# Side-chain recognition between a nanobody and a DUF4258 protein

The target was a bacterial DUF4258 domain-containing protein.

Target sequence: MKTALDLRSIDWERHVLERLLQRSIPREAVIEVLKIGECIEDYPDDRPFPSGLFLGWHGGKPLHVVVALNELAPRLFIITAYEPDLKHFEPDFRTRRGQ

Starting nanobody, numbered sequentially along the chain: DVQLVESGGGLVQPGGSLRLSCVASGFTFSGFLMGWVRQAPGKGLEWVSYITSSGDTDYADSVEGRFAISRDNAKNTLYLQMNRLKPEDTAVYYCAKEYVSDNMDRPAHIYIAGQGTQVTVSS

Here is the predicted structure of the unmutated complex.
Amino acid sequence: MKTALDLRSIDWERHVLERLLQRSIPREAVIEVLKIGECIEDYPDDRPFPSGLFLGWHGGKPLHVVVALNELAPRLFIITAYEPDLKHFEPDFRTRRGQ
Amino acid sequence: DVQLVESGGGLVQPGGSLRLSCVASGFTFSGFLMGWVRQAPGKGLEWVSYITSSGDTDYADSVEGRFAISRDNAKNTLYLQMNRLKPEDTAVYYCAKEYVSDNMDRPAHIYIAGQGTQVTVSS
């Protein structure tokens, strides 16, 4: 999934918003990652819609955002967001450890 | 455990109607996008319709104007009203729940589906 996503329609399901609040991740940070971040993994077989993992930065810290895209509507679905850690990723925060 | 139990399928003539139901348990139904997917014989899964937790709906082009998705959060039940049915609507219909993975090893947006209910449109 290419990072040239159309941001006109973003869906924020309640379970996602609750998760972001628990993690103290503002919606603005998620939007910034989608606008200027890098798609570092694609999941074309995800359902109901294909998804991708984006790397960006907010306040000098790395942020991963997973988003699904219904290209036909179009509509973006925010799946999750988290601050990646060095247990799972190399210091570039795009390369998985143990790969 | 998430459980999704579909019902309401059957054999119907072209132009007919059916109403599918899906009773859900094991999660906070009102907080999730829900949908219907179908699988025609020898084909892959096709999204039919979804309804967001806020009630917004969308439909595949092939069913728009003929099918109506709805939800009753008090009853944990998802519905699909199918009108003006065509032979190409013949499929197993599955109730689908949005599933998200918070796992950094494999974040994912996928669905959990029930056992399905057969819809056959035939003269």
């Amino acid at each position: 999934m290419k990072t040239a996503l159309d941001l006109r329609s973003i869906d924020w399901e309640r379970h996602v918003l609750e998760r972001l609040l628990q993690r103290s991740i503002p919606r603005e940070a998620v939007i910034e990652v989608l606008k200027i971040g890098e798609c570092i993994e694609d999941y074309p077989d995800d359902r109901p819609f294909p998804s991708g993992l984006f790397l960006g930065w907010h306040g000098g810290k790395p942020l991963h955002v997973v988003v699904a895209l219904n290209e036909l509507a179009p509509r973006l679905f925010i799946i999750t967001a988290y601050e990646p850690d060095l247990k799972h990723f190399e210091p570039d925060f795009r390369t998985r450890r143990g790969q | 455990d998430v459980q999704l139990v579909e019902s309401g399928g059957g054999l119907v003539q072209p132009g007919g109607s059916l109403r599918l139901s899906c009773v859900a348990s094991g999660f906070t139904f009102s907080g999730f996008l829900m949908g219907w997917v179908r699988q025609a014989p020898g084909k892959g899964l096709e999204w039919v319709s979804y309804i967001t937790s806020s009630g917004d709906t969308d439909y595949a082009d092939s069913v728009e104007g003929r099918f109506a998705i709805s939800r009753d959060n008090a009853k944990n039940t998802l519905y699909l009203q199918m009108n003006r049915l065509k032979p190409e609507d013949t499929a197993v219909y599955y109730c689908a729940k949005e599933y998200v993975s918070d796992n950094m090893d494999r974040p994912a947006h996928i669905y959990i589906a029930g056992q399905g209910t057969q819809v056959t449109v035939s003269s």

All structures, and all verdicts on whether a mutation strengthened, weakened or maintained binding, were computed rather than measured.

## The CDR3 loop

The first design carried M104E, in the middle of the nanobody's third complementarity-determining region (CDR3), and was predicted to bind less well than the start. Met104 had rested against the target's Tyr82, Pro84, Asp85 and His88, with its backbone hydrogen-bonded to target Arg96. The glutamate variant could not be placed reliably on the target. Methionine's flexible, nonpolar side chain suits a surface made of rings, whereas a carboxylate would probably have had to shed water and sit near the like charge of Asp85.

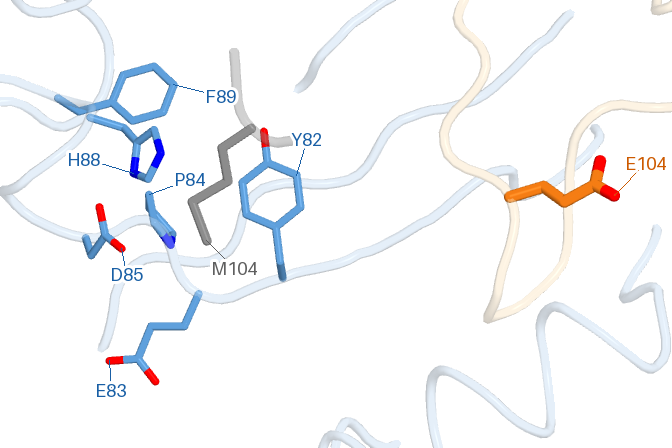
M104E laid onto the earlier pose, with the old side chain in gray, the new one in orange and target residues, including Tyr82, Pro84, Asp85 and His88, in blue. Each close-up shows one of several predicted models, with close polar atoms joined by dashes; only those that persist from model to model count as bonds in the text.

Y111E, toward the end of the same loop, was predicted to be neutral. Tyr111 had only grazed the target's Arg47 and Pro48, and the glutamate formed no lasting contact, while the binder's His109 lost its packing against target Ile79. The aromatic ring apparently contributed little in this setting, and introducing an acid near an arginine was not enough to create a salt bridge. The starting design remained the current lead.

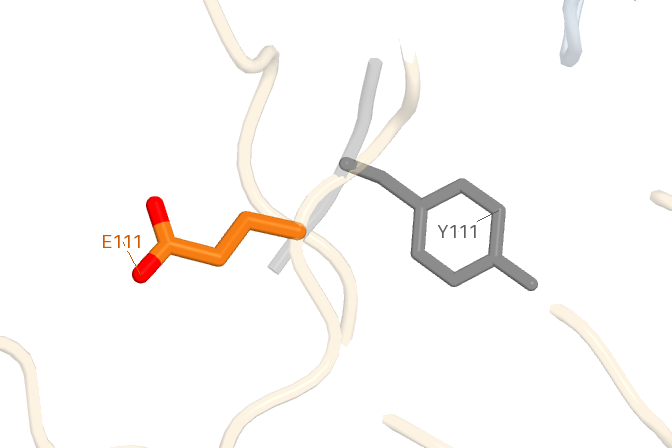
Y111E with the old binder laid onto the new pose and no target residue near enough to be drawn.

## CDR1, CDR2 and the surface around target Glu13 and Phe77

With Y50W, at the edge of CDR2, the predicted effect was negative. The binder's Tyr50 had lain against the target's Phe49 and Phe77 in an aromatic cluster, and no dependable binding mode emerged for the variant. Tryptophan is also aromatic, but its fused rings are broader and it lacks the hydroxyl, so the site may have depended on the particular shape and chemistry of tyrosine.

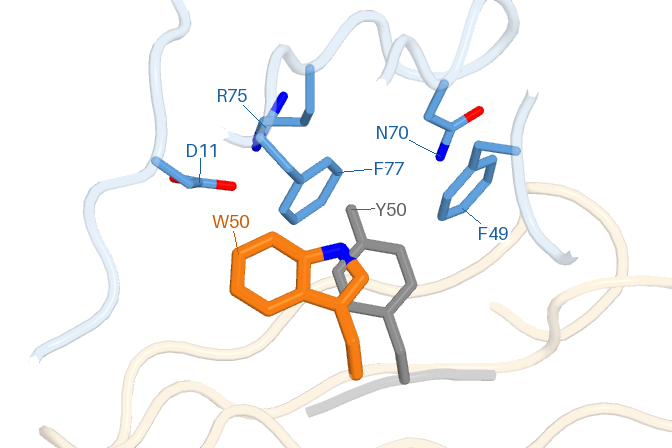
Y50W beside target Phe49, Asn70, Arg75 and Phe77.

The CDR1 mutation L33V underperformed the current lead in silico. Leu33 had made a hydrogen bond from its backbone to target Glu13 while its side chain reached Phe77, on a strand of the target. The valine design's position was too uncertain for its contacts to be read. Valine is shorter by one carbon and branches next to the backbone, which plausibly made it a poorer match for the phenyl ring.

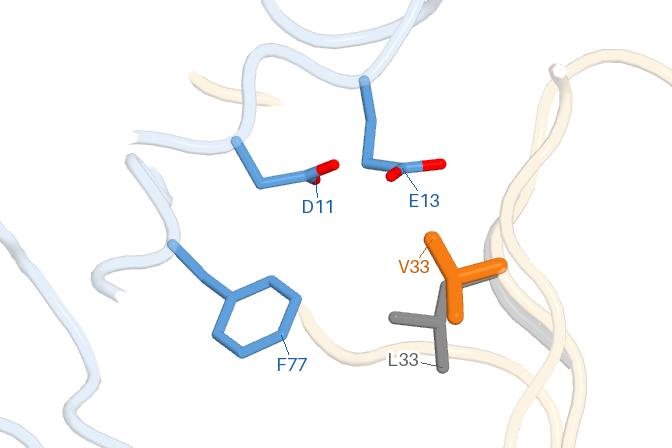
L33V superimposed on the earlier pose, with target Asp11, Glu13 and Phe77.

G31N, also in CDR1, left predicted binding essentially unchanged. Gly31 had only brushed the target's Glu13, Arg14 and His15. Asparagine settled against the helical residues Arg14 and His15, formed a main-chain hydrogen bond with the backbone of His15, and also bonded to target Glu18. These added contacts brought no clear advantage, perhaps because exposed polar groups merely traded bonds with water for bonds with protein. The mutation was not kept.

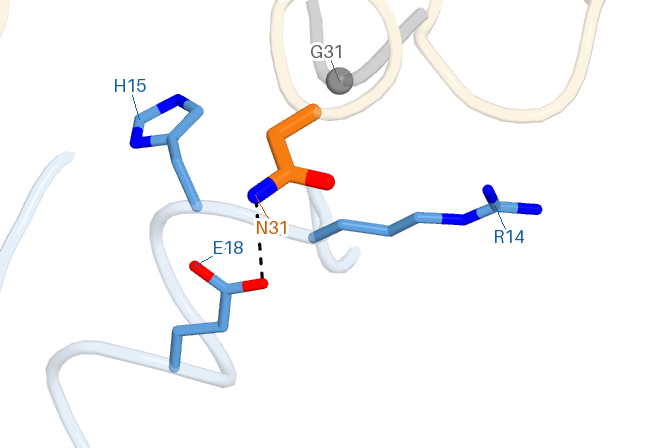
G31N next to target Arg14, His15 and Glu18.

In CDR2, S53W was predicted to destabilize the complex. Ser53 had held the target's Glu13 through hydrogen bonds from both its backbone and its hydroxyl, an arrangement well suited to a carboxylate. The tryptophan design found no convincing placement. It lacked the hydroxyl, and the large indole probably crowded a spot where the chains had approached closely.

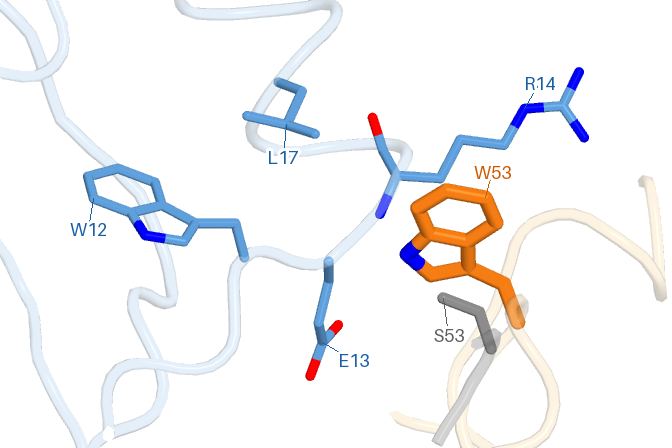
S53W with target Trp12, Glu13, Arg14 and Leu17.

## CDR3 and the target loop from Asp46 to Phe49

I110S, in CDR3, produced a large predicted gain. Ile110 had made only glancing contact with the target's Arg47 and Pro48, whereas the backbone of Ser110 hydrogen-bonded to the backbone of Arg47. Elsewhere, binder His109 gained packing against target Asp46, and binder Ser53 gained a hydrogen bond to the main chain of target Arg14. The binder's Asp56 also came close to the similarly charged target Asp11.

Because the new bond at position 110 joined main-chain atoms, the side chain's role was probably indirect. Exchanging a bulky, branched residue for a small one may have let the loops draw together and align their peptide groups. This design became the current lead.

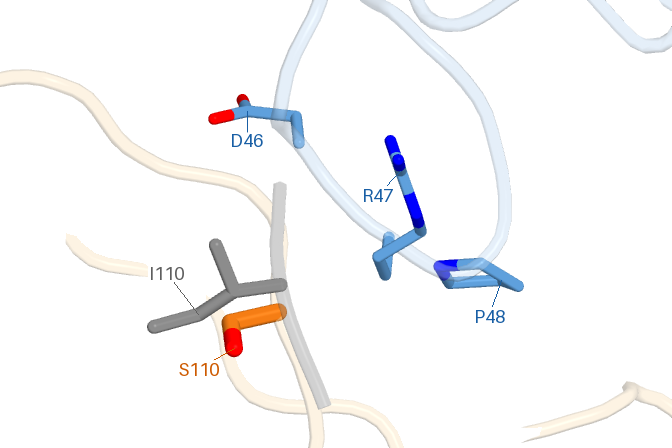
I110S alongside target Asp46, Arg47 and Pro48.

On that background, the neighboring mutation H109R was predicted to be deleterious. His109 had nestled among the target's Asp46, Pro48 and Ile79, using its backbone to bond with Asp46 and with the main chain of Arg47. Arginine kept the bond to Asp46 and the contacts with Pro48 and Ile79, and it reached target Phe77. However, the packing against Asp46 disappeared, as did the main-chain bonds from binder positions 109 and 110 to Arg47 and the bond from binder Ser53 to target Arg14. The longer side chain seemed to undo much of the fit that had accompanied I110S.

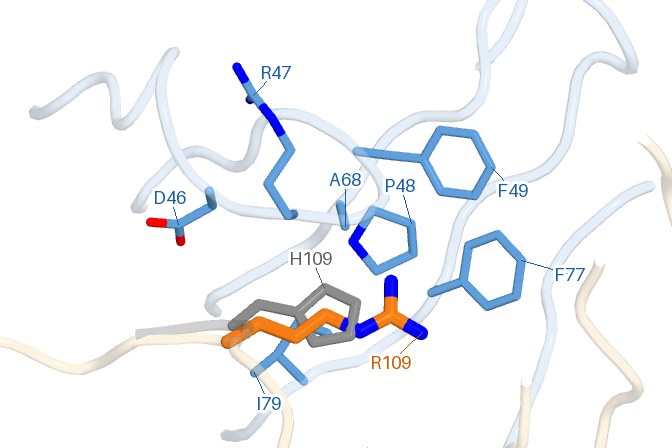
H109R among target Asp46, Arg47, Pro48, Phe77 and Ile79.

## Contacts around target His15 and Phe77

A large predicted loss followed from F32L in CDR1. Phe32 had leaned on the target's His15, and with leucine in its place the nanobody had no well-defined orientation on the target. Leucine preserves hydrophobicity but offers no flat aromatic face, which suggested that contact between the phenyl and imidazole rings mattered here.

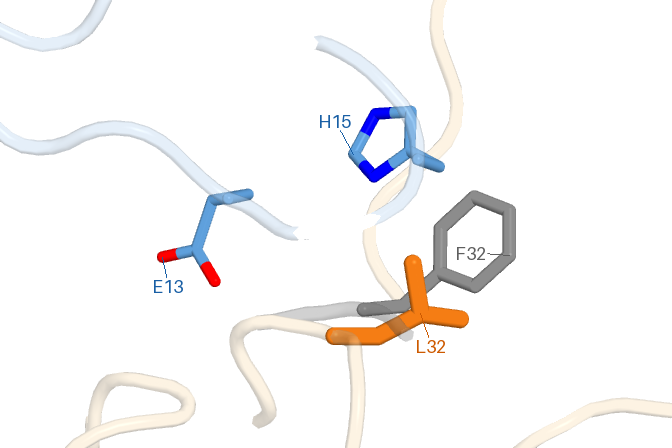
F32L near target Glu13 and His15.

E98P, at the base of CDR3, was predicted to be strongly deleterious. Glu98 had sat near the like charge of target Glu13, but it had also touched and hydrogen-bonded to target His15. Proline made no persistent contact with the target. The bond from binder Ser53 to target Arg14 was lost too, along with the backbone bonds from binder His109 and Ser110 to target Arg47. Proline restricts the main chain and has no amide hydrogen, so it may have reshaped the loop. Any relief of charge repulsion was evidently outweighed.

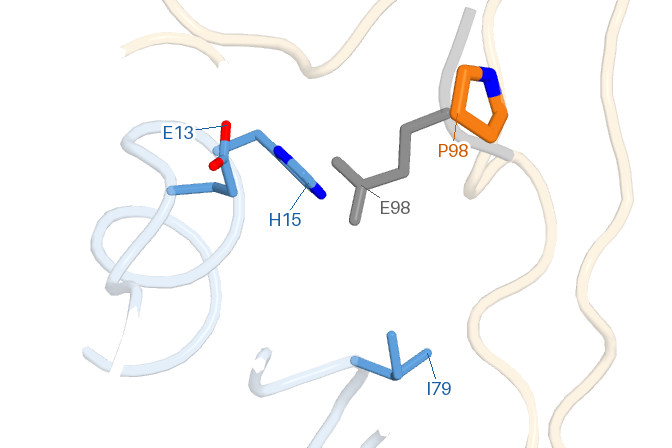
E98P with target Glu13, His15 and Ile79.

The design bearing L33F in CDR1 underperformed the current lead by a wide margin in silico. Leucine's backbone bond to target Glu13 and its contact with target Phe77 gave way to a complex too uncertain to interpret. Since both the smaller valine and the larger phenylalanine had fared worse, the position appeared to select for leucine's size and shape, beyond hydrophobicity alone.

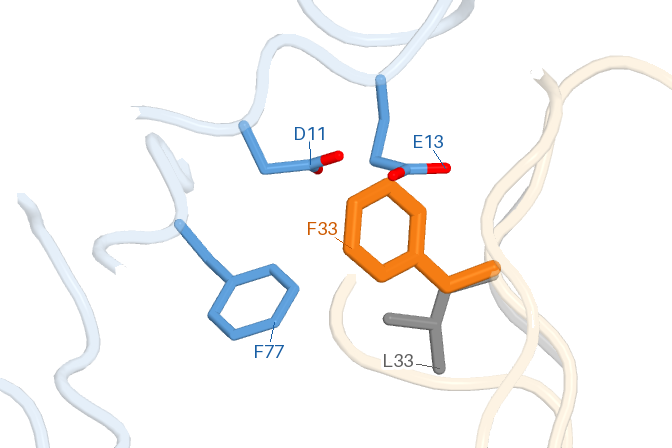
L33F overlaid on the earlier pose, beside target Asp11, Glu13 and Phe77.

For Y50H, at the edge of CDR2, the predicted effect was strongly negative. No trustworthy arrangement replaced the one in which Tyr50 met the target's Phe49 and Phe77. Histidine is smaller and more polar than tyrosine and probably covered these nonpolar rings less well. Taken with Y50W, the result suggested that aromatic side chains were not interchangeable at this site.

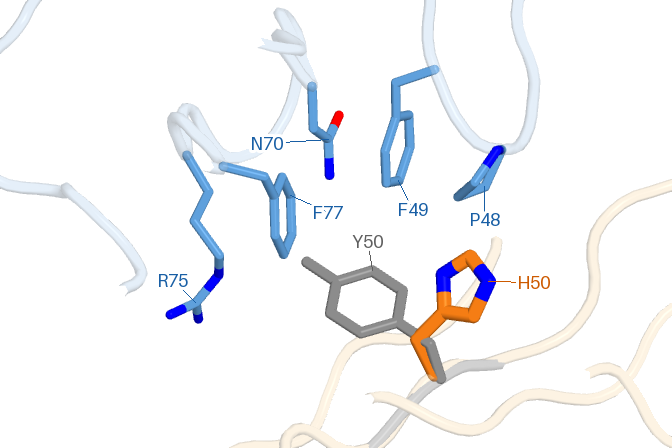
Y50H laid onto the earlier pose, with target Pro48, Phe49, Asn70 and Phe77.

G31I, in CDR1, was predicted to destabilize the complex severely. In the current lead, Gly31 shared a main-chain hydrogen bond with the target's His15, while the isoleucine design lacked a credible binding geometry. Asparagine had been tolerated in the starting design, so the mere presence of a side chain was an unlikely cause. More plausibly, a nonpolar residue branched close to the backbone suited neither the local loop shape nor the polar helix surface opposite.

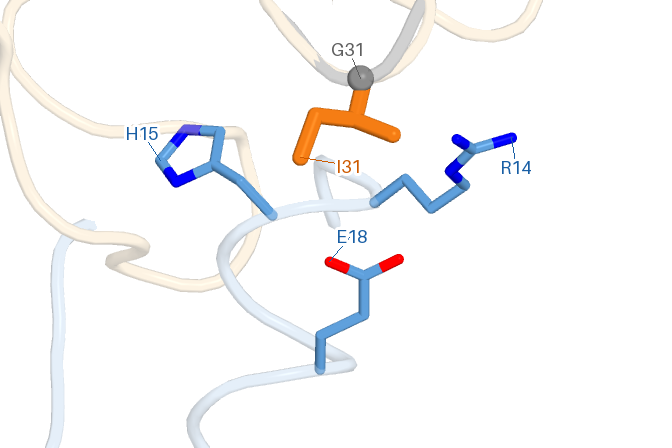
G31I superimposed on the earlier pose, facing target Arg14, His15 and Glu18.

## Charged patches and their neighbors

D102K, in CDR3, led to a large predicted loss. Asp102 had formed salt bridges with Arg19 and Arg23 on a target helix and had rested against target Thr80. The lysine variant could not be positioned with any certainty. Reversing the charge removed the arginines' partner and presented them with another cation, a likely source of repulsion.

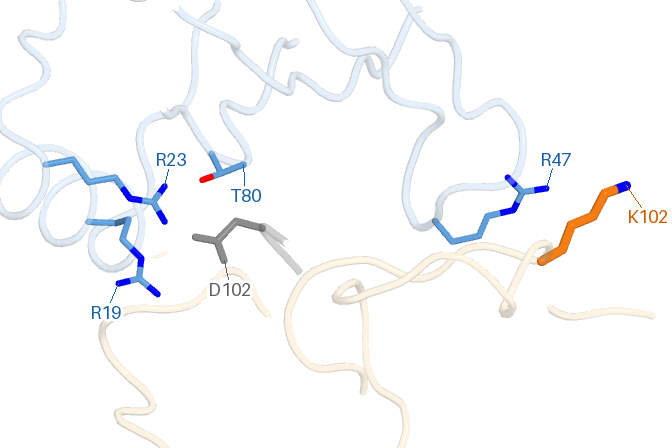
D102K overlaid on the earlier pose, with target Arg19, Arg23, Arg47 and Thr80.

D56R, in CDR2, outperformed the current lead in silico. Asp56 had formed a salt bridge with target Arg75 while lying near the like charge of target Asp11. Arginine reversed these relationships, pairing with Asp11 and lying near Arg75, against which it also packed. In addition, binder Gly31 gained a main-chain hydrogen bond with target Arg14.

Either residue thus met both attraction and repulsion, and charge alone did not explain the preference. Arginine's reach may have allowed a better salt bridge, and arginine side chains can stack despite their shared charge. The design with I110S and D56R became the current lead.

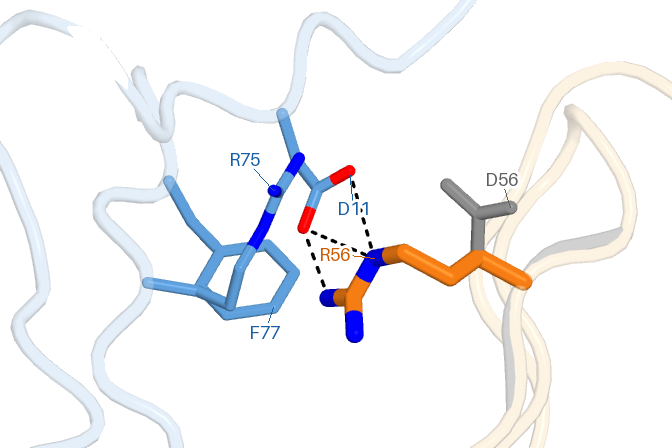
D56R with target Asp11, Arg75 and Phe77.

When D102K was made in this new lead, it was again predicted to be strongly deleterious. This time the modelled complex could be read: the salt bridges to target Arg19 and Arg23 and the contact with target Thr80 were gone, and lysine found no stable partner. Binder Pro107 picked up packing against target Tyr82, which did not compensate. Unlike the mixed charges around binder position 56, the pair of arginines here appeared to call for an acid.

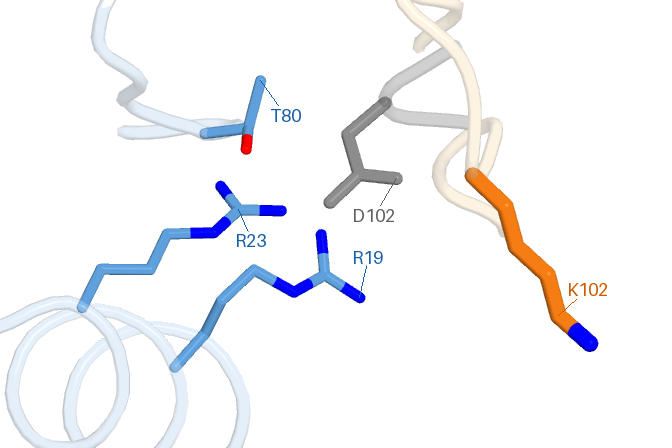
D102K opposite target Arg19, Arg23 and Thr80.

A108G, further along CDR3, was predicted to be beneficial. Ala108 had only skimmed the target's Asp46 and Ile79, and glycine stayed in similarly faint contact with them and with target Val66. The contacts did not explain the gain. Glycine permits backbone angles that alanine disfavors and may have eased the loop into place, but this remained conjecture. The mutation was retained.

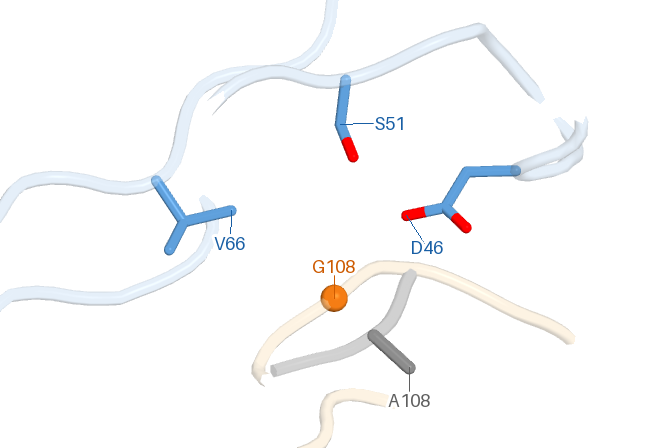
A108G near target Asp46, Ser51 and Val66.

## The interface as a whole

The best design overall combined D56R, A108G and I110S, and it far outperformed the starting nanobody in silico.

Its sequence: DVQLVESGGGLVQPGGSLRLSCVASGFTFSGFLMGWVRQAPGKGLEWVSYITSSGRTDYADSVEGRFAISRDNAKNTLYLQMNRLKPEDTAVYYCAKEYVSDNMDRPGHSYIAGQGTQVTVSS

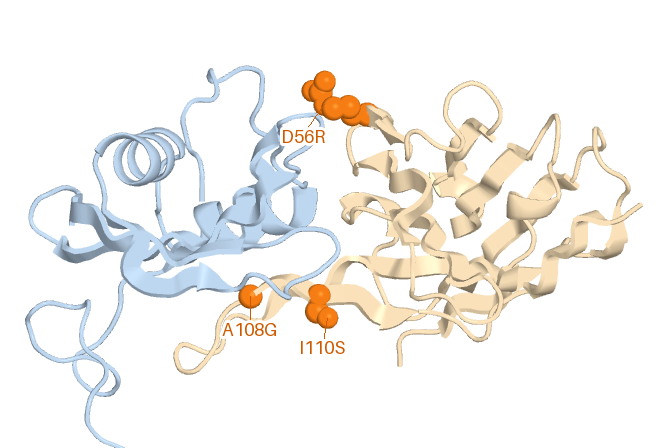
The whole final complex, with the target in pale blue, the binder in pale orange and the mutated positions D56R, A108G and I110S as orange spheres.

The predictions favored a binder that matched the target's rings closely, with phenylalanine at position 32 against target His15, leucine at 33 against target Phe77, and tyrosine at 50 against target Phe49 and Phe77. They also preferred nonpolar methionine to glutamate at 104, beside target Tyr82, Pro84 and His88. The binder's Trp47, Val100 and Pro107 supplied further packing in the final model, although they were never varied.

Among polar contacts, the predictions favored serine at 53 for target Glu13, glutamate at 98 for target His15, aspartate at 102 for target Arg19 and Arg23, and arginine at 56 for target Asp11. In CDR3 they favored small residues, glycine at 108 and serine at 110, on either side of His109, in a stretch whose backbone bonded to that of target Arg47.

They disfavored resizing the residues at 33 and 50, removing the ring at 32, and placing isoleucine at 31, tryptophan at 53, proline at 98, lysine at 102 or arginine at 109. Extra contacts alone did not ensure a predicted gain. The favored binder kept its closely fitted side chains, complemented the local charges and carried little bulk where the main chains met.